The starting design is a nanobody that lays its CDR3 loop across helices and strands of the target, with CDR1, CDR2 and framework residues alongside. The target is large ribosomal subunit protein bL17 from the Patescibacteria group.

Target sequence: MKHLQKGRKFGRIRKVRRSLIRSLLNNFIKAEKMVITEAKAKEIRPLIEKMITRAKKNTVSNRRILAKTFVPKQVKKIFEEIAPRYAERHGGYTRIIKLGRRKTGDTSPMAIIEFIK

Starting design: EVQLVESGGGLVQPGGSLRLSCAASRFTSDDVLFYWVRQAPGKGLEWVSEINYDGSSTKYPDSVKGRFTISRDNAKNTLYLQMNSLRPEDTAVYYCAAAEQVRLLGVYFGPLYRGQGTLVTVSS

Backbone model:
Amino acid sequence: MKHLQKGRKFGRIRKVRRSLIRSLLNNFIKAEKMVITEAKAKEIRPLIEKMITRAKKNTVSNRRILAKTFVPKQVKKIFEEIAPRYAERHGGYTRIIKLGRRKTGDTSPMAIIEFIK
Amino acid sequence: EVQLVESGGGLVQPGGSLRLSCAASRFTSDDVLFYWVRQAPGKGLEWVSEINYDGSSTKYPDSVKGRFTISRDNAKNTLYLQMNSLRPEDTAVYYCAAAEQVRLLGVYFGPLYRGQGTLVTVSS
């Protein structure tokens, strides 16, 4: 086989990665500005923007969708505080600012991800 | 509560020098990184320097390396940016910023705090 067959190892890796992404998203909504590895900033940015766009329509259905990812405190914040800021904006709610690498032995580039004003 | 207040901006001629200061509130953790970032008119934010909490590690992008020096005075809880050989393209609002660091599953992240900024204009 050119690629490895999917198995229990890949299933656990996918679950762990989803839990990580969920944690990063909740922390970002809480902080609204954070420093993170650049790769993860680029990964979570489209997810954040999609959820903000959805939250512009404050419906029971949209609250249920966001509740699958965000804890109740952050769902409330998204609908009542964050989404209203961008009511007249069509995407582009966040920006990424590249930073230096974390350290010499760790070549992961860092970035700021934040909501725009 | 974290507070960052920049000062020291102003008008300076090309080739001149300026020293920026940032009064930072006391942090309760050693896992804090400090930054200077800038925003030129009509442009996005650009990182210009980083220092760790004890001053043992400093970093710069190529655009300012050799001209800018970040430092800190732990006794005064103050961050500095010494800017030498200033060029017109260094004209920007300069912000100091601080980030707490958390590691989760191999990923470093943490909330960012940023000041209100101080304007530096490099012009004849």

Every structure and binding verdict here is computed rather than measured. Numbering runs sequentially along each chain and follows no antibody scheme.

The binder's Leu104, Leu105, Val107 and Phe109 cover a largely hydrophobic patch around target Leu20, Leu24 and Ile36. Its Gly110 and Leu112 form backbone-to-backbone hydrogen bonds with target Val35 and Lys33, while its Tyr35, Leu45 and Trp47 rest against the stretch from target Ile97 to Gly100. Each variant changes the best binder so far, called the parent, and is judged against it.

Briefly, what does Q101D do to binding? Gln101, in CDR3, only grazes target Arg102.

Prediction: It impairs it severely, and the parent stays. No reliable pose emerges. An acid near an arginine looks attractive, and the contacts do not explain the loss.

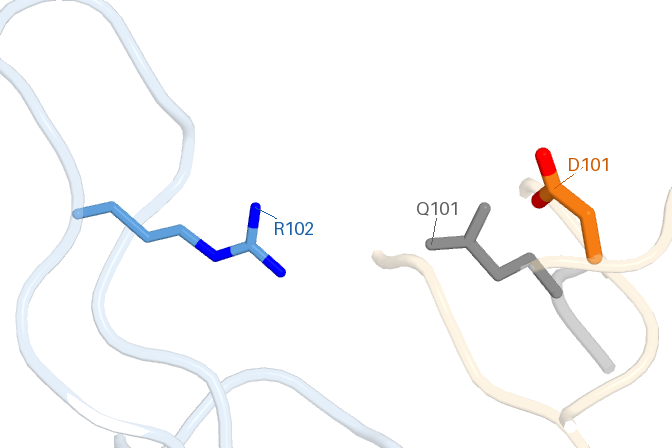
Q101D beside target Arg102, with the old side chain gray, the new one orange and target residues blue. Dashes in these pictures mark polar contacts in a single prediction; some don't hold up in repeat predictions, and the text doesn't count them.

Suppose someone swaps in Y35N, where the CDR1 tyrosine rests on target Val35 and Leu99. Is that an upgrade for binding?

Prediction: No, a steep downgrade. The variant cannot be placed with confidence. A small polar amide probably cannot cover these hydrophobic side chains as a ring does.

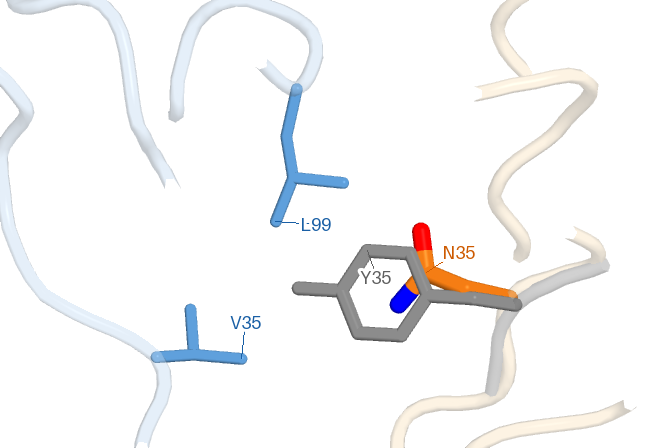
Y35N laid onto the parent's pose, with target Val35 and Leu99.

Is Y108T harmful or helpful? Tyr108, in CDR3, leans on target Arg102.

Prediction: Helpful, apparently, and this becomes the parent. Thr108 brushes target Val35, Ile36, Thr37 and Met110, and binder Arg114 now lies near the like-charged target Lys33. Neither obviously helps, so the benefit may come from shedding a bulky ring.

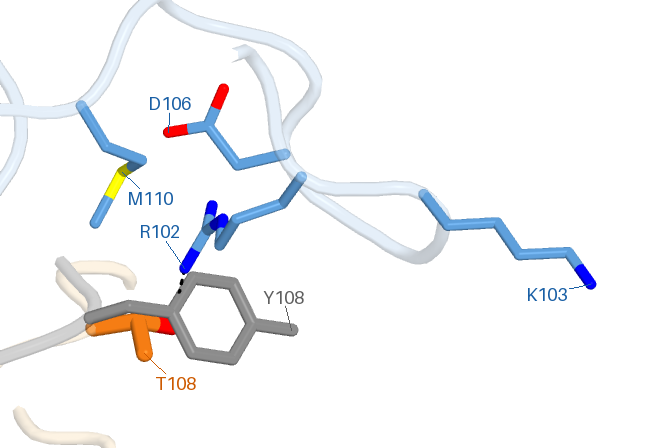
Y108T with target Arg102, Lys103, Asp106 and Met110.

Do L104I and F109Y together bring a gain of affinity? In CDR3, Leu104 contacts target Leu20, and Phe109 sits against target Leu24, Asn27, Met34 and Ile36.

Prediction: No, they reduce affinity and are dropped. Ile104 scarcely reaches target Leu20, while Tyr109 gains a hydrogen bond to target Asn27 but loses Met34. Lost packing may outweigh the new bond, though neither change can be blamed alone.

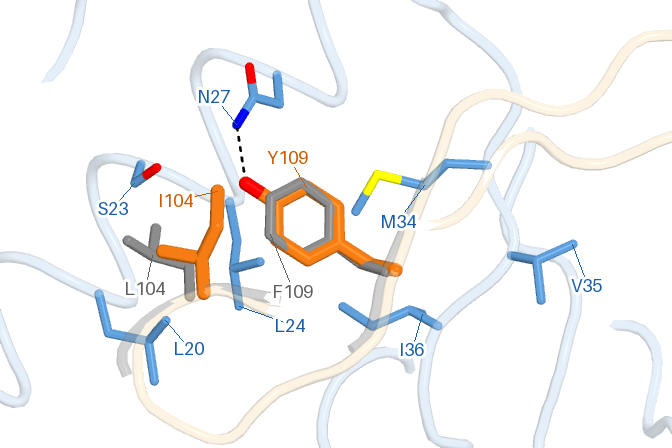
L104I and F109Y with target Leu20, Leu24, Asn27, Met34 and Ile36.

In short, how does T108Q affect binding? Thr108 lightly touches target Val35, Ile36, Thr37 and Met110.

Prediction: No real effect, so threonine stays. Gln108 skims target Val35, Ile36, Arg102 and Met110, suggesting that neither polar side chain contributes much.

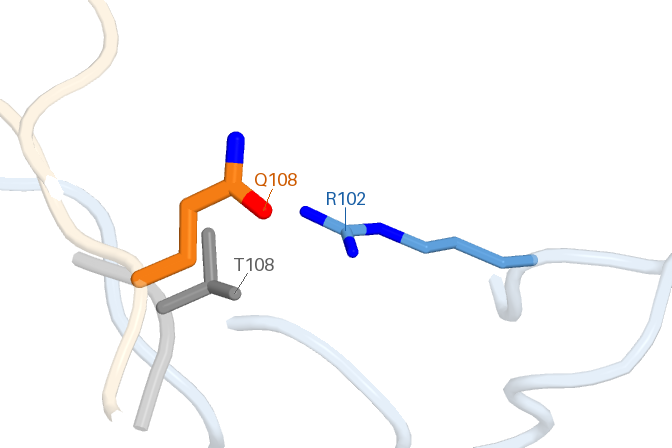
T108Q beside target Arg102.

Suppose G110M replaces the CDR3 glycine whose backbone bonds to target Val35. Would binding benefit?

Prediction: No, it is a major downgrade. No dependable pose is found. Where the two backbones meet, there is probably little room for a side chain.

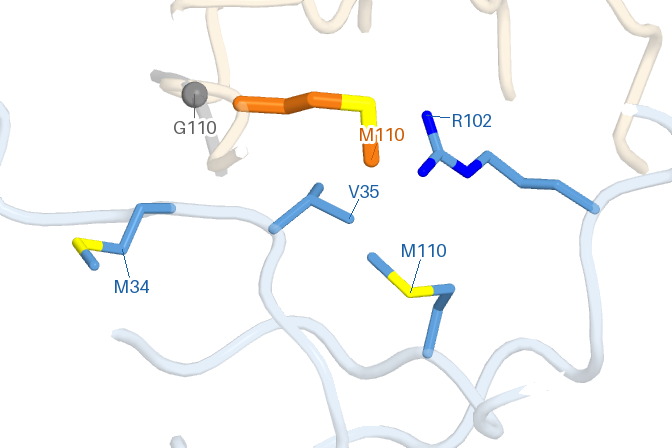
G110M with target Met34, Val35, Arg102 and Met110.

Is Q101F with V107I harmful or helpful? Gln101 grazes target Arg102, and Val107, also in CDR3, nestles against target Leu20, Ile36 and Lys40.

Prediction: Very harmful, apparently, and the parent stays. The binder has no convincing placement. Extra bulk may disturb the loop, but the two effects cannot be separated.

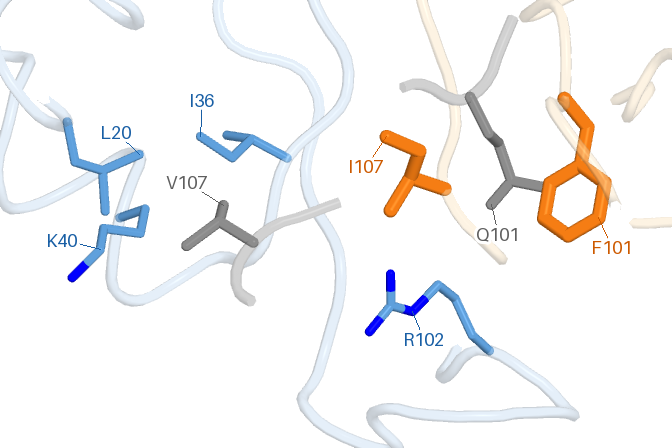
Q101F and V107I laid onto the parent's pose, with target Leu20, Ile36, Lys40 and Arg102.

Is L33Y a gain-of-affinity change? Leu33, in CDR1, has no consistent contact with the target.

Prediction: Yes, affinity improves, and the change is carried forward. Tyr33 lies against target Arg102, and binder Tyr35 regains contact with target Val35. Aromatic rings suit arginine's flat charged group, which may explain the gain.

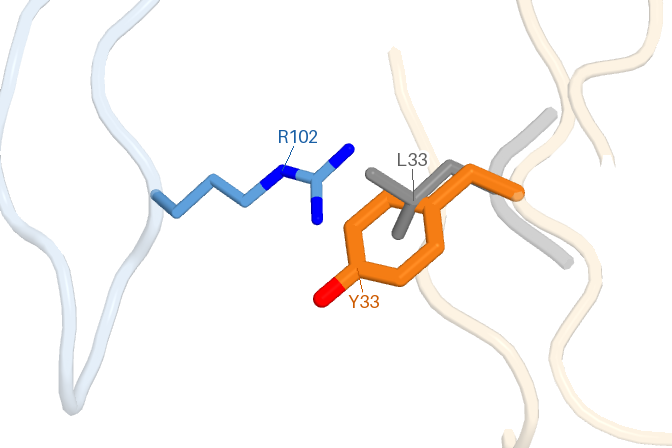
L33Y beside target Arg102.

Briefly, what do S57Q and L112W mean for binding? Ser57, in CDR2, touches target Lys103. Leu112, in CDR3, fits against target Lys33, Met34, Val35 and Ile112.

Prediction: They impair it greatly and are dropped. Gln57 makes no lasting contact. Trp112 keeps the backbone bond but trades target Val35 for Leu99, while binder Tyr35 loses target Val35 and binder Arg114 loses target Lys33. The large indole may displace its neighbours, although S57Q could also contribute.

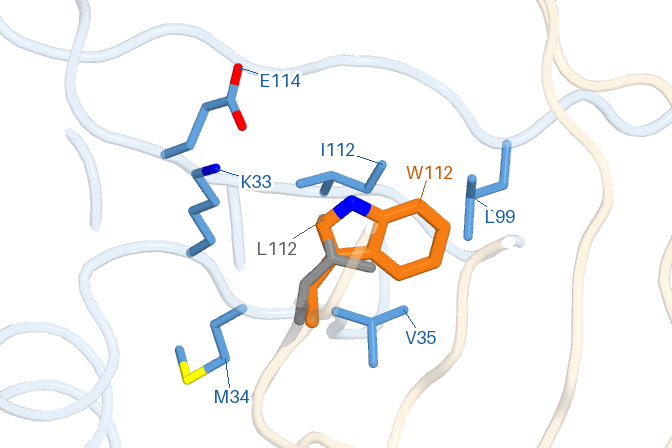
L112W with target Lys33, Met34, Val35, Leu99 and Ile112.

Suppose someone swaps in Q101M and T108M. In this parent, Gln101 hydrogen-bonds to target Arg102, and Thr108 brushes target Ile36 and Arg102. Is that an upgrade?

Prediction: Yes, an upgrade, and both enter the parent. Met101 settles on target Val35, while Met108 only skims target Val35, Ile36, Thr37 and Met110. Added hydrophobic packing is a plausible cause, but neither change is tested alone.

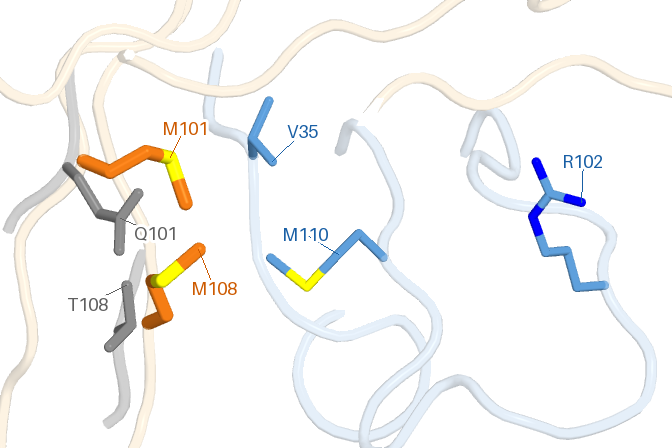
Q101M and T108M with target Val35, Arg102 and Met110.

Are Y35F and P111Q together harmful or helpful? Tyr35 covers target Val35 and Leu99, and Pro111, in CDR3, just reaches target Ala31, Lys33 and Met34.

Prediction: Strongly harmful, apparently, so neither is kept. Phe35 retains both partners and Gln111 rests on target Ala31. Binder Tyr33 picks up target Arg102 again, and binder Glu50 bonds to the backbone of target Gly100. These contacts do not explain the loss; proline's rigidity or tyrosine's hydroxyl may matter.

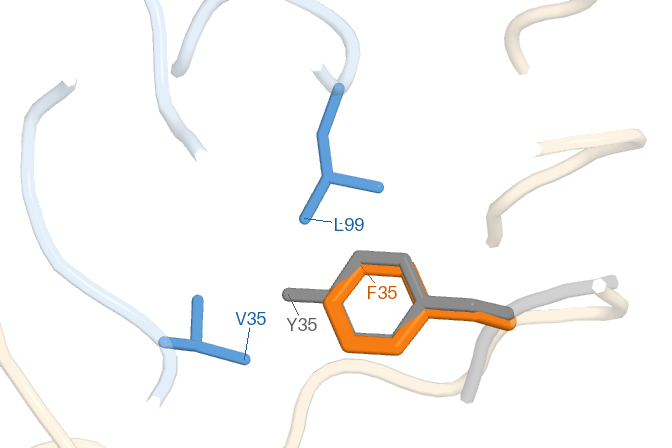
Y35F with target Val35 and Leu99.

Is Y35L, which replaces that same ring over target Val35 and Leu99, a gain-of-affinity change?

Prediction: No, it reduces affinity, and tyrosine stays. Leu35 makes only glancing contact with target Leu99 and Ile112, and binder Phe109 loses target Met34. Hydrophobicity alone seems insufficient without the ring's reach.

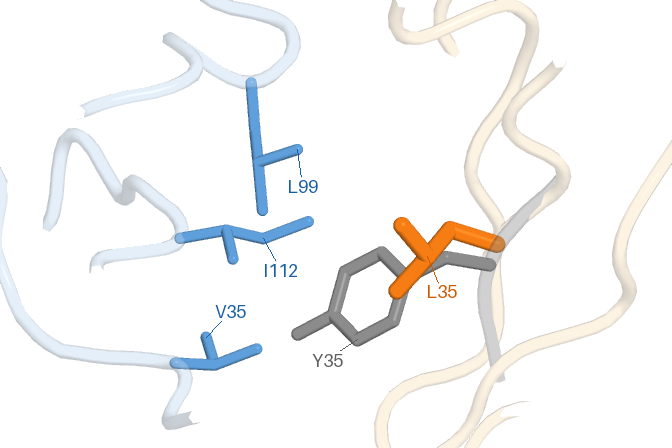
Y35L with target Val35, Leu99 and Ile112.

In brief, what does K59Y do to binding? Lys59, in CDR2, lies along target Arg102.

Prediction: Essentially nothing, so lysine stays. Tyr59 keeps that contact, binder Glu50 forms a salt bridge with target Arg102, and binder Leu45 meets target Arg95. Additional contacts need not mean better predicted binding.

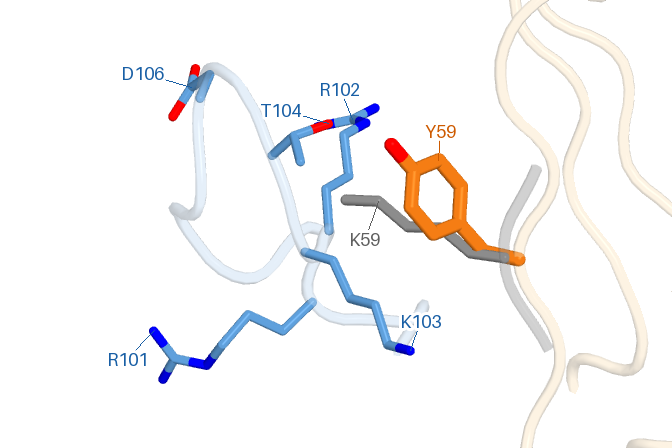
K59Y with target Arg101, Arg102 and Lys103.

Suppose G110V and L112Y go in together. The old residues bond to the backbone of target Val35 and Lys33, with Leu112 also contacting target Met34, Val35 and Ile112. Would that be an upgrade?

Prediction: No, a large downgrade. No trustworthy pose results. Added bulk plausibly disrupts the backbone pairing, through either change or both.

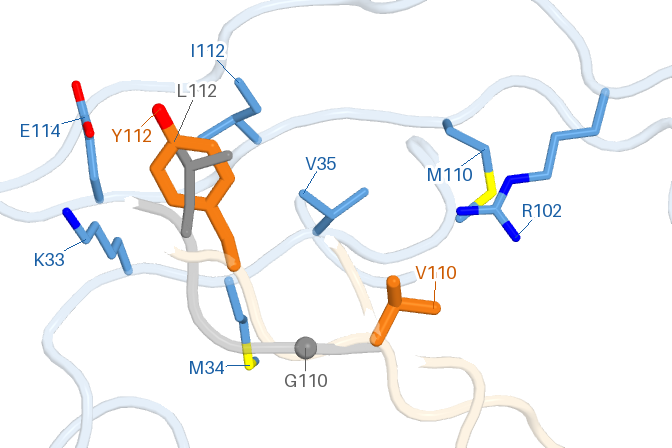
G110V and L112Y with target Lys33, Met34, Val35 and Ile112.

Is V107L harmful or helpful? Val107 sits among target Leu20, Ile36 and Lys40.

Prediction: Neither, apparently, and valine stays. Leu107 keeps those partners and adds target Leu24, so the site seems to accept a slightly larger aliphatic group without rewarding it.

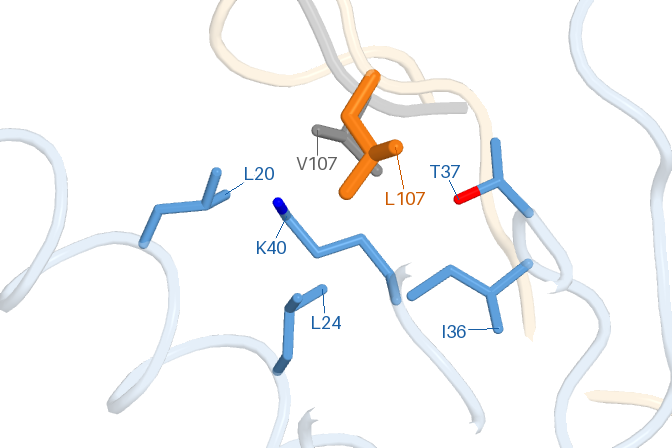
V107L with target Leu20, Leu24, Ile36 and Lys40.

Do M108L and L112Q bring a gain of affinity? Met108 skims the target around Ile36, while Leu112 lies against target Lys33, Met34, Val35 and Ile112.

Prediction: No, they sharply reduce affinity and are dropped. The pose becomes uncertain. A polar amide in leucine's hydrophobic seat is a likely cause, though it is not isolated.

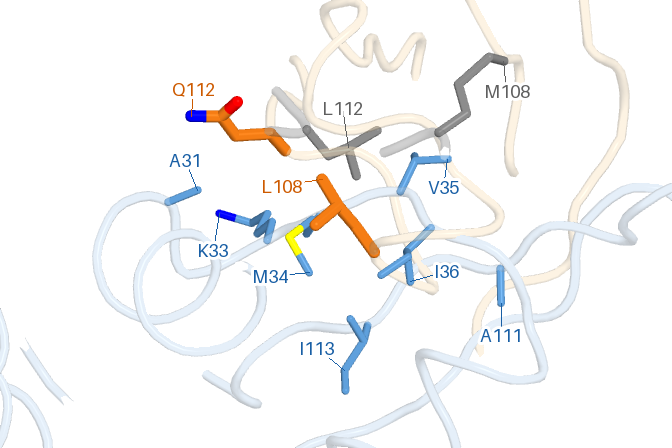
M108L and L112Q laid onto the parent's pose, with target Lys33, Met34, Val35 and Ile36.

Briefly, how do M108F and G110I affect binding? Met108 touches the target lightly around Ile36, and Gly110 pairs with the backbone of target Val35.

Prediction: They impair it severely, and the parent stays. No reliable placement is found. Crowding at the glycine position would fit G110M, although the new ring may contribute.

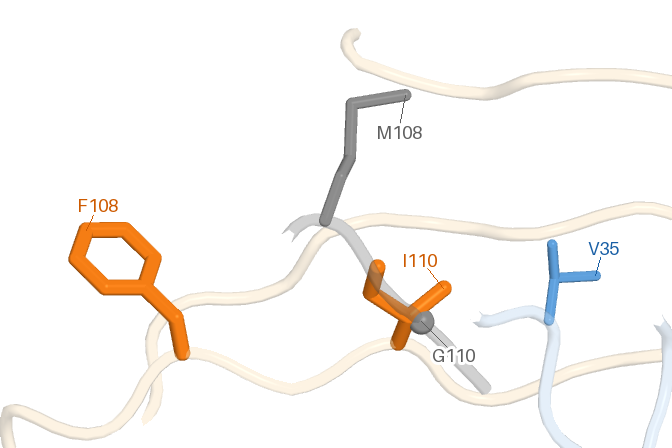
M108F and G110I laid onto the parent's pose, with target Val35.

The best design overall carries L33Y, Q101M and Y108M, the last by way of threonine. It has a confidently modelled interface and ranks far above the start in predicted binding.

Final design: EVQLVESGGGLVQPGGSLRLSCAASRFTSDDVYFYWVRQAPGKGLEWVSEINYDGSSTKYPDSVKGRFTISRDNAKNTLYLQMNSLRPEDTAVYYCAAAEMVRLLGVMFGPLYRGQGTLVTVSS

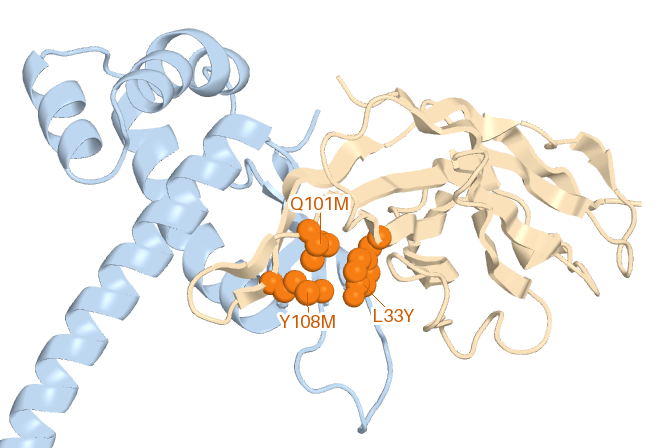
The final complex, with the target pale blue, the binder pale orange and side chains that differ from the start as orange spheres.

What, then, does this target want? The predictions favor a CDR3 that pairs with the backbone of target Lys33 and Val35, using glycine at binder position 110 and leucine at 112. They favor hydrophobic cover around target Leu20 and Ile36 from binder Leu104, Leu105, Phe109 and valine or leucine at 107, with binder Tyr35 spanning target Val35 and Leu99.

Around that core, they favor tyrosine at binder position 33, although its contact with target Arg102 is not steady in the final model, and methionines at 101 and 108 as a pair. They argue against bulk at binder position 110, aspartate at 101, tyrosine at 108 and smaller non-aromatic residues at 35. Replacing binder Pro111 or Leu112 also looks risky, though that evidence comes only from paired changes.